Student: The target is a putative pre-16S rRNA nuclease from Bacteria candidate phyla, possibly just one domain of it.

Target sequence: MKIEKPILAIDYGLKRIGLAISDSKGITSAPLKVITVTKRRKMEGAIDDILLEIETNRVKTIVIGKTNREEWGNSKTSQRTEYFVSELKKRTQLPIIFQDESYSTTRAQNMLLSLGQSSKSSKEKIDMYSAVVILEDFLNSDNKKNEDSN

Starting minibinder: DDEEEELEFLIFRFIFYRAKLIEALKEIANGGGSPSLIEYLSALKNEFIETKKILIEEIEKMAQ

Modelled complex:
């Protein structure tokens, strides 16, 4: 199945949602934004912000990080991610694909260190970089599948 | 301050693309150079140039 581009990657968290975006050809990945989930706006407001980014960047596919360490639905974090996904699906028809992100936070921290950022960099930068890692892994995996098919 | 936050984000994106560009160039220098790596380099270059242009425009606005 051909994956339409550009791709938005989402690293869902309770307080912050990290976003990364591909270029229109799905070749590069870059940090896009961190959305703060507040009590006033709640998840609905965060989804409003995501939908705005989808429209602004002409996103065609959504990738959401999922950890394989716990089965889906077996943890409080997993259940909140499932709820987020169900609410997002009510408001967009874009395809949603899950990408393994078991080590994304550690890899994001290492990337920040390589960029000259301290390990105590703001959580916003870490969240954005975690989303970039998710997207990079997806793009690399998708390219390998296409090569194997051809 | 919204303008300061936008500037910090632009600086962060600029540093991000610069690092990725340097990494890709090192791979080419070490015997890479496949068509896919060259296409990736071209896409990175375009994103880096655009980010730099926007960053410079924002700095110039602040100087006025």

How does this design sit on the target?

Tutor: It is a 64-residue helical binder, and the prediction cannot place it reliably. All the structures and outcomes we discuss are computed, so every statement about binding rests on a prediction rather than a measurement.

Student: Trial 1 is R13Y/Y40F, with one change in the binder's first helix and one in its second. What happens?

Tutor: Neither old residue has a dependable partner, and computed binding goes down. The variant has no settled position either, so contacts cannot explain the drop.

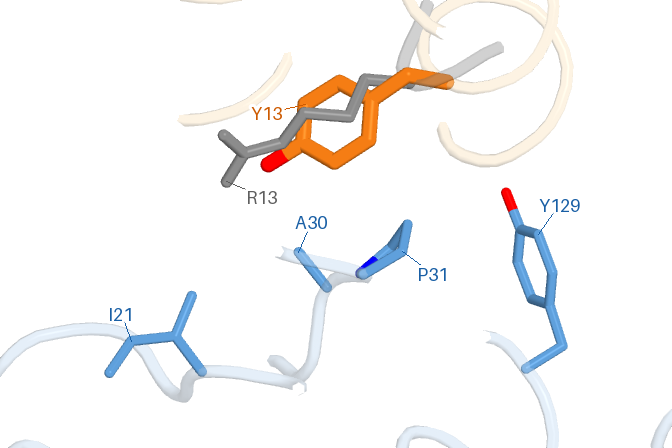
R13Y near target I21, A30, P31 and Y129, with the old side chain gray, the new one orange and target residues blue. These views use one predicted model apiece and draw its polar contacts as dashes; the text counts only contacts that most of the models share.

Student: Trial 2 makes Y40N alone, at that same unplaced tyrosine.

Tutor: The calculation disfavors it. A small polar amide replaces the ring, but with placement still uncertain, no lost contact can be identified.

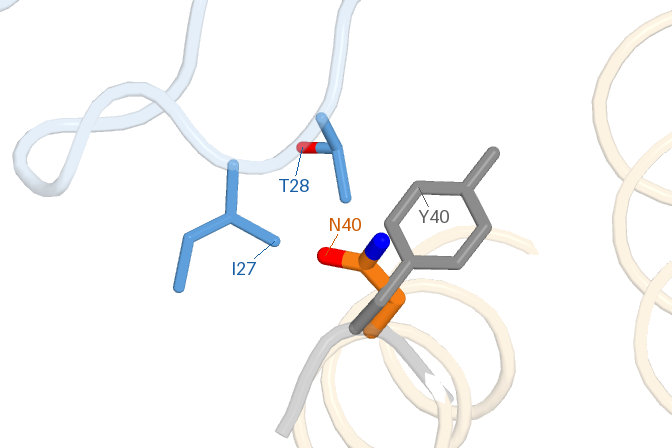
Y40N with target I27 and T28.

Student: Trial 3 is R13F/I15L, both in the first helix and both without known partners.

Tutor: Computed binding goes down. Trading a charge for a ring and reshaping a hydrophobic side chain leaves the binder's position unresolved.

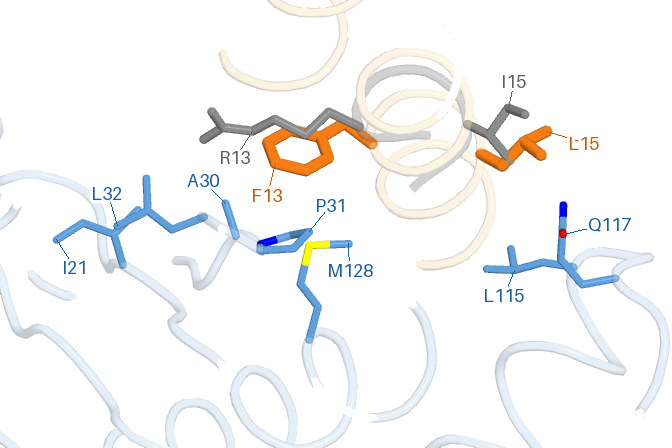
R13F/I15L with target residues including A30, P31, L115 and M128.

Student: Trial 4, R13F/L44F/E47I, puts hydrophobic replacements on both helices, again where no contacts are established.

Tutor: This is disfavored, and no reliable pose emerges. Extra hydrophobic surface alone does not seem to tell a binder where to sit.

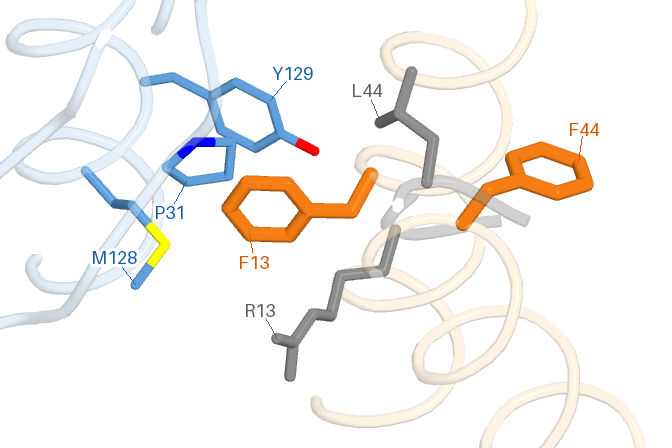
R13F/L44F near target P31, M128 and Y129, with the old binder laid onto the new pose.

Student: Trial 5 is F12L, in the first helix. The phenylalanine has no assignable partner.

Tutor: Computed binding goes up sharply, and F12L becomes the current lead. The binder now takes a definite position, with L12 against the target's helical K125 and M128. Leucine stays hydrophobic but is smaller, so the ring may have been too bulky to let the helix settle.

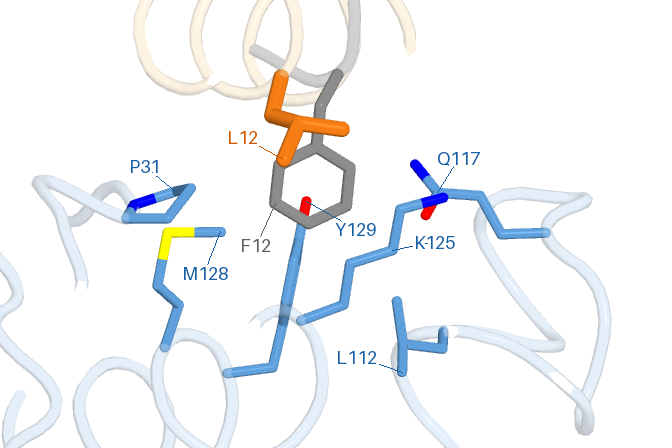
F12L with target residues including P31, K125 and M128.

Student: Trial 6 adds E39Y in the second helix, where the glutamate rests against I27 in a target loop.

Tutor: Computed binding is essentially unchanged, so the change is not kept. Tyrosine meets the same I27 and finds no further partner, which suggests that a ring adds little here.

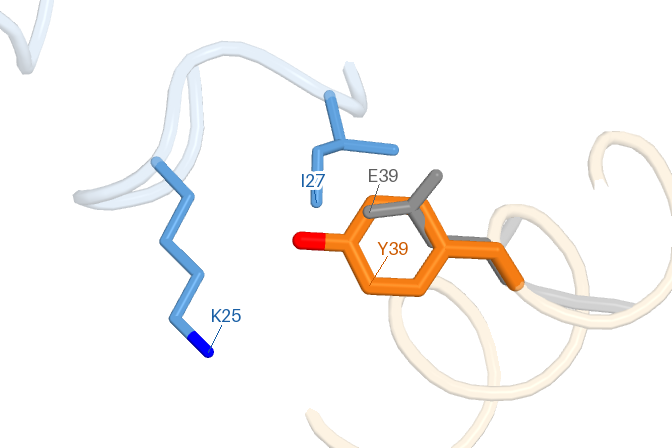
E39Y with target K25 and I27.

Student: Trial 7 is F16M/A19Q. Binder F16 lies among target S29, A30, P31, L115, Y129 and V132, while binder A19 grazes L115.

Tutor: The calculation strongly disfavors the pair. M16 keeps only L115. Q19 leans on L115 and hydrogen-bonds to the target's S114 backbone. Binder E8 and F9 gain target K125, while binder E6 and F9 lose target K33. Probably a flexible methionine cannot fill the ring's pocket between strand and helices, although the two changes are not separated.

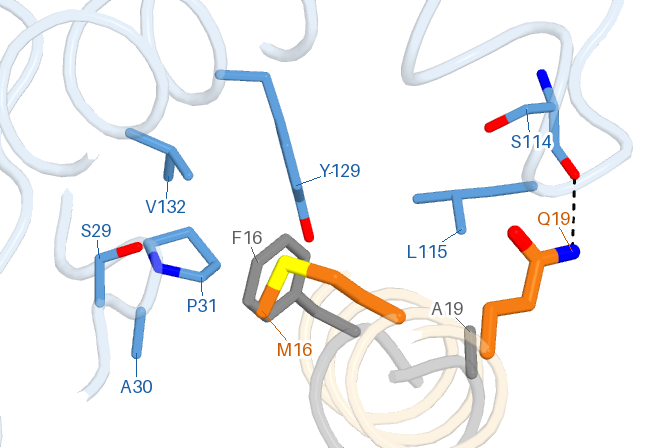
F16M/A19Q with target residues including P31, S114, L115, Y129 and V132.

Student: Trial 8 is R13Y/A43E/E47R. Binder R13 contacts target A30 and L32 and hydrogen-bonds to the backbone of P31 and L32. Binder A43 touches target I27, and binder E47 sits against the like-charged target D23.

Tutor: Computed binding goes down steeply, and the pose becomes unreliable. Arginine facing D23 looks sensible on paper, but tyrosine cannot reproduce R13's hydrogen bonding, and E43 puts a charge beside a hydrophobic residue. Either could contribute.

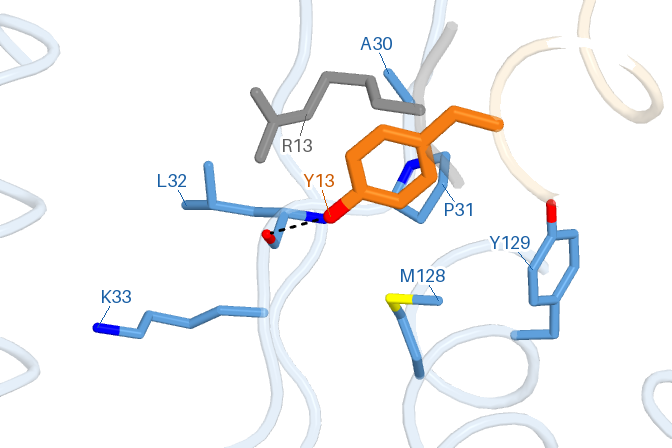
R13Y with target residues including A30, P31 and L32.

Student: Trial 9 is F9E/F16I/E39L. Binder F9 covers target K33, V34 and M128, F16 fills its pocket, and E39 touches target I27.

Tutor: It is heavily disfavored, and the binder again loses its defined position. Removing both rings, one of them for a charge, plausibly strips out the core of the interface.

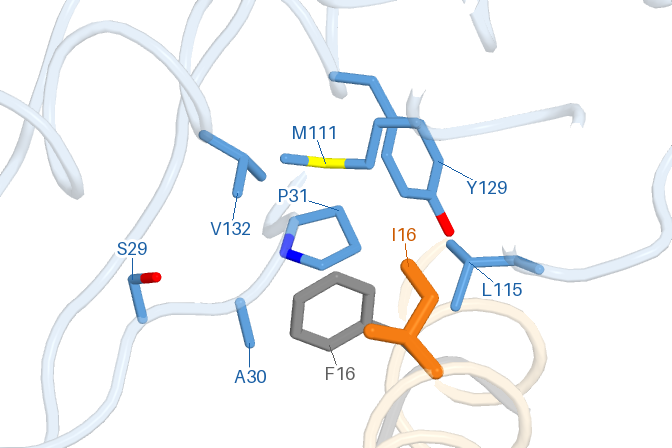
F16I near target residues including P31, L115, Y129 and V132, with the variant laid onto the earlier design's pose.

Student: Trial 10 is F9W/Y17M/E47Y. Binder F9 has those same partners, Y17 touches target A30, and E47 adjoins target D23.

Tutor: Computed binding goes down by a large margin. W9 retains the old partners and M17 reaches target T28 as well as A30, but Y47 has no lasting contact. Binder R13 gains packing with target P31, while binder F16 loses target S29. These modest shifts do not explain so large a fall.

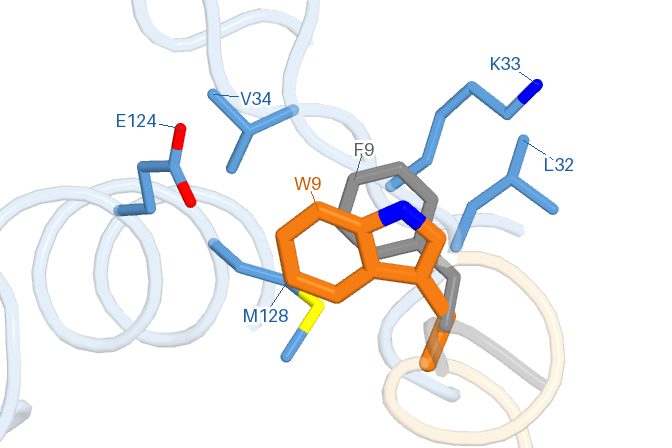
F9W with target residues including K33, V34 and M128.

Student: Trial 11 is L12V/I15D. Binder L12 rests on target K125 and M128, and I15 has no consistent partner.

Tutor: The calculation favors this, and both changes join the current lead. V12 keeps those partners and adds target P31, D15 brushes target Q117, and binder A19 settles against target L115. A shorter side chain at 12 may let the helix lie closer, though removing an unused hydrophobic group at 15 could also help.

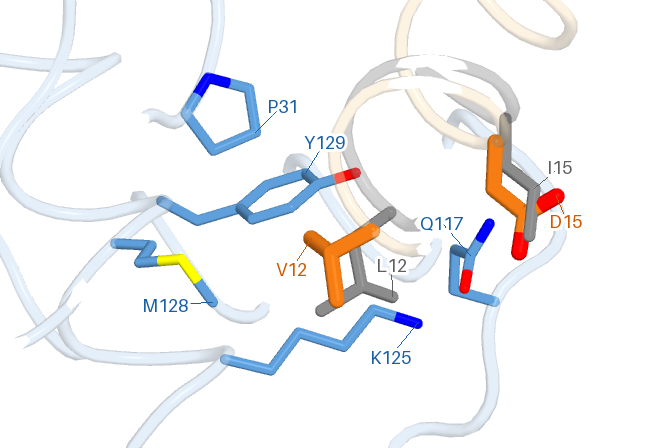
L12V/I15D with target residues including P31, Q117, K125 and M128.

Student: Trial 12 is R13K/A43V. Binder R13 still has its contacts and backbone hydrogen bonds along target A30 to L32, and A43 touches target I27.

Tutor: Computed binding holds about level, and the current lead stands. K13 retains only A30, while V43 spreads across target D23, I27 and T28, and binder E47's charge no longer crowds D23. Gains may offset losses, or those hydrogen bonds may matter little.

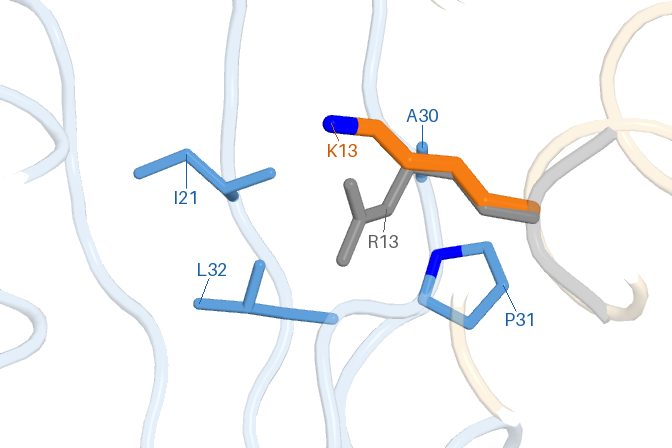
R13K with target I21, A30, P31 and L32.

Student: Trial 13 is F9M alone, replacing the ring that covers target K33, V34 and M128.

Tutor: Computed binding goes down sharply. Methionine keeps only M128, and the salt bridge from binder E6 to target K33 disappears. This single change shows that position 9 matters: a broad ring apparently spans the target's strand and helix in a way that a slender chain cannot.

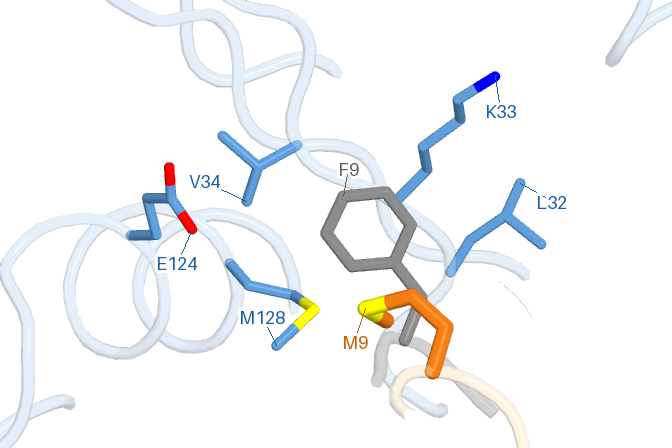
F9M with target residues including K33, V34 and M128.

Student: Trial 14 is A19G/E47F. Binder A19 sits against target L115, and E47 against target D23.

Tutor: The pair is strongly disfavored. G19 hardly reaches L115, while F47 contacts target S22, D23, T28, S29 and A30. Binder D15 gains a salt bridge to target K125, but binder R13 loses target L32. Glycine may weaken the helix, or the ring may intrude on a largely polar patch. More contacts need not mean a better fit.

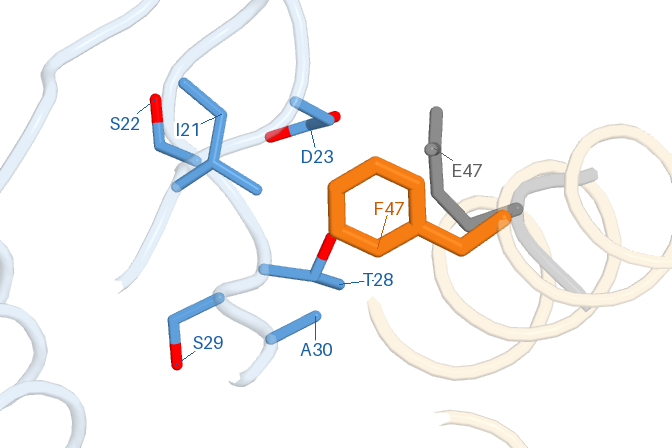
E47F with target residues including S22, D23, T28, S29 and A30.

Student: Trial 15 is E5R/E23Q/L44A. Binder E5 is near the like-charged target E124, binder E23 skims target S114 and L115, and binder L44 touches target T28.

Tutor: Computed binding goes up, and all three enter the current lead. R5 forms a salt bridge with E124 and a hydrogen bond to the target's V34 backbone. Q23 remains marginal. A44 draws back from T28, while binder Y17 now touches and hydrogen-bonds to it. Turning repulsion into attraction is a likely benefit, and A44 may make room for Y17, but neither is tested alone.

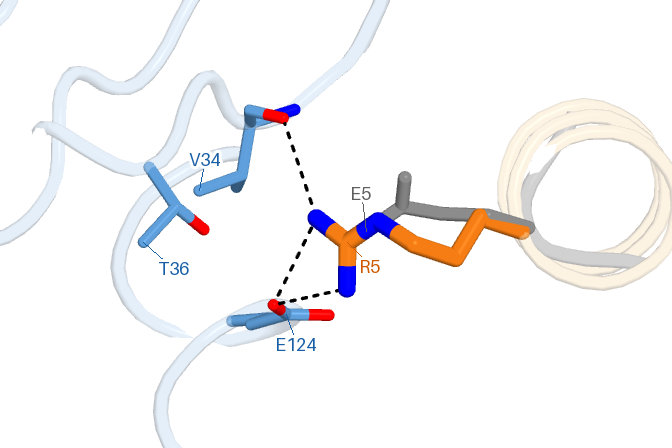
E5R with target V34, T36 and E124.

Student: Trial 16 is A19R/Y40L. Binder A19 contacts target L115, and Y40 lies over target I27 and T28.

Tutor: This one is disfavored. R19 touches target L115 and Q117 and hydrogen-bonds to the backbone of L115 and G116, while binder Q23 bonds to the target's S114 backbone. However, L40 scarcely reaches its loop, binder R5 loses its bond to target V34, and binder V12 loses target K125. The new bonds may come at the cost of fit elsewhere.

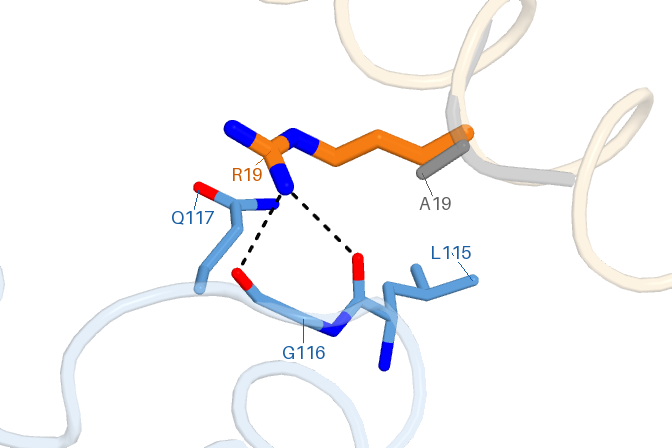
A19R with target L115, G116 and Q117.

Student: Trial 17 is Y40L/E47Q, replacing the same tyrosine along with the glutamate beside target D23.

Tutor: Computed binding goes down. Q47 stays against D23 without the repulsion, but L40 again only grazes target I27 and T28, and binder Y17 loses T28 altogether. Since Y40L appears in both this trial and the previous one, the missing ring is a reasonable suspect.

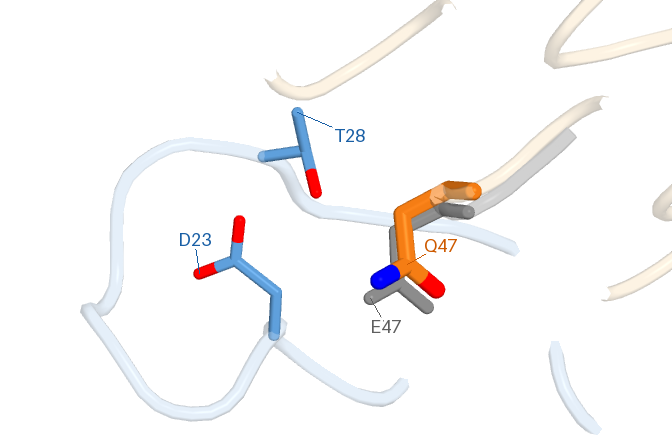
E47Q with target D23 and T28.

Student: Trial 18 is L10I/I49E, one change in each helix. Neither old residue has a steady contact with the target.

Tutor: The calculation is about indifferent, and neither change is kept. The replacements make no steady contact either, which probably explains the tolerance.

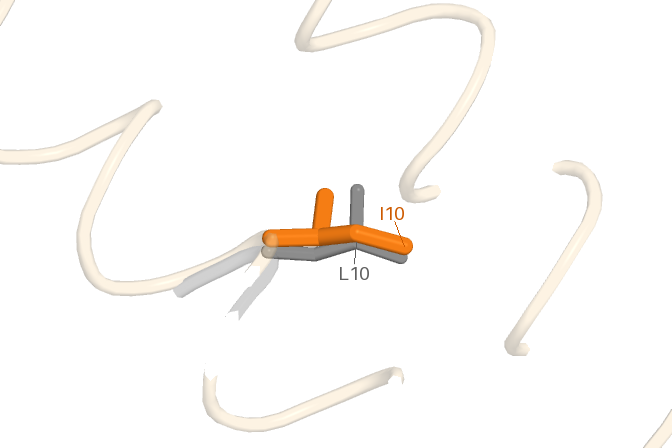
L10I, with no target residue close enough to draw.

Student: Which design is best overall?

Tutor: The one from trial 15, which carries E5R/F12V/I15D/E23Q/L44A relative to the start. Its computed binding is far higher, and its interface is confidently predicted.

Final sequence: DDEERELEFLIVRFDFYRAKLIQALKEIANGGGSPSLIEYLSAAKNEFIETKKILIEEIEKMAQ

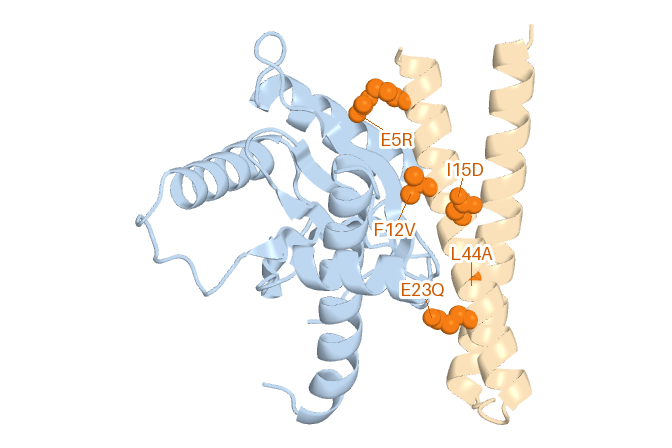
The whole final complex, with the target pale blue, the binder pale orange and side chains that differ from the start as orange spheres.

Student: So what does this target want from a binder?

Tutor: The predictions favor a first helix that lays hydrophobic side chains between the target's strand at S29 to V34 and its neighboring helices. Binder F9 covers target K33, V34 and M128, and binder F16 fills the pocket around target P31, L115, Y129 and V132. Between them, position 12 prefers a smaller hydrophobic residue, leucine or valine. The evidence is cleanest at 9 and 12, where single changes have large effects.

Around that core, the favored design matches charges: binder R5 with target E124, binder E6 with target K33, and binder K20 with target E136. Binder A19 fits against target L115, while the binder's tyrosines at 17 and 40 meet the target loop at I27 and T28.

The predictions argue against phenylalanine at 12 and methionine at 9 and, less directly, against giving up the rings at 16 and 40 or replacing the alanine at 19. Relieving a like-charge pair is no guarantee either, since every combination that replaces binder E47 is disfavored. Added contacts seem to help only when the core keeps its fit.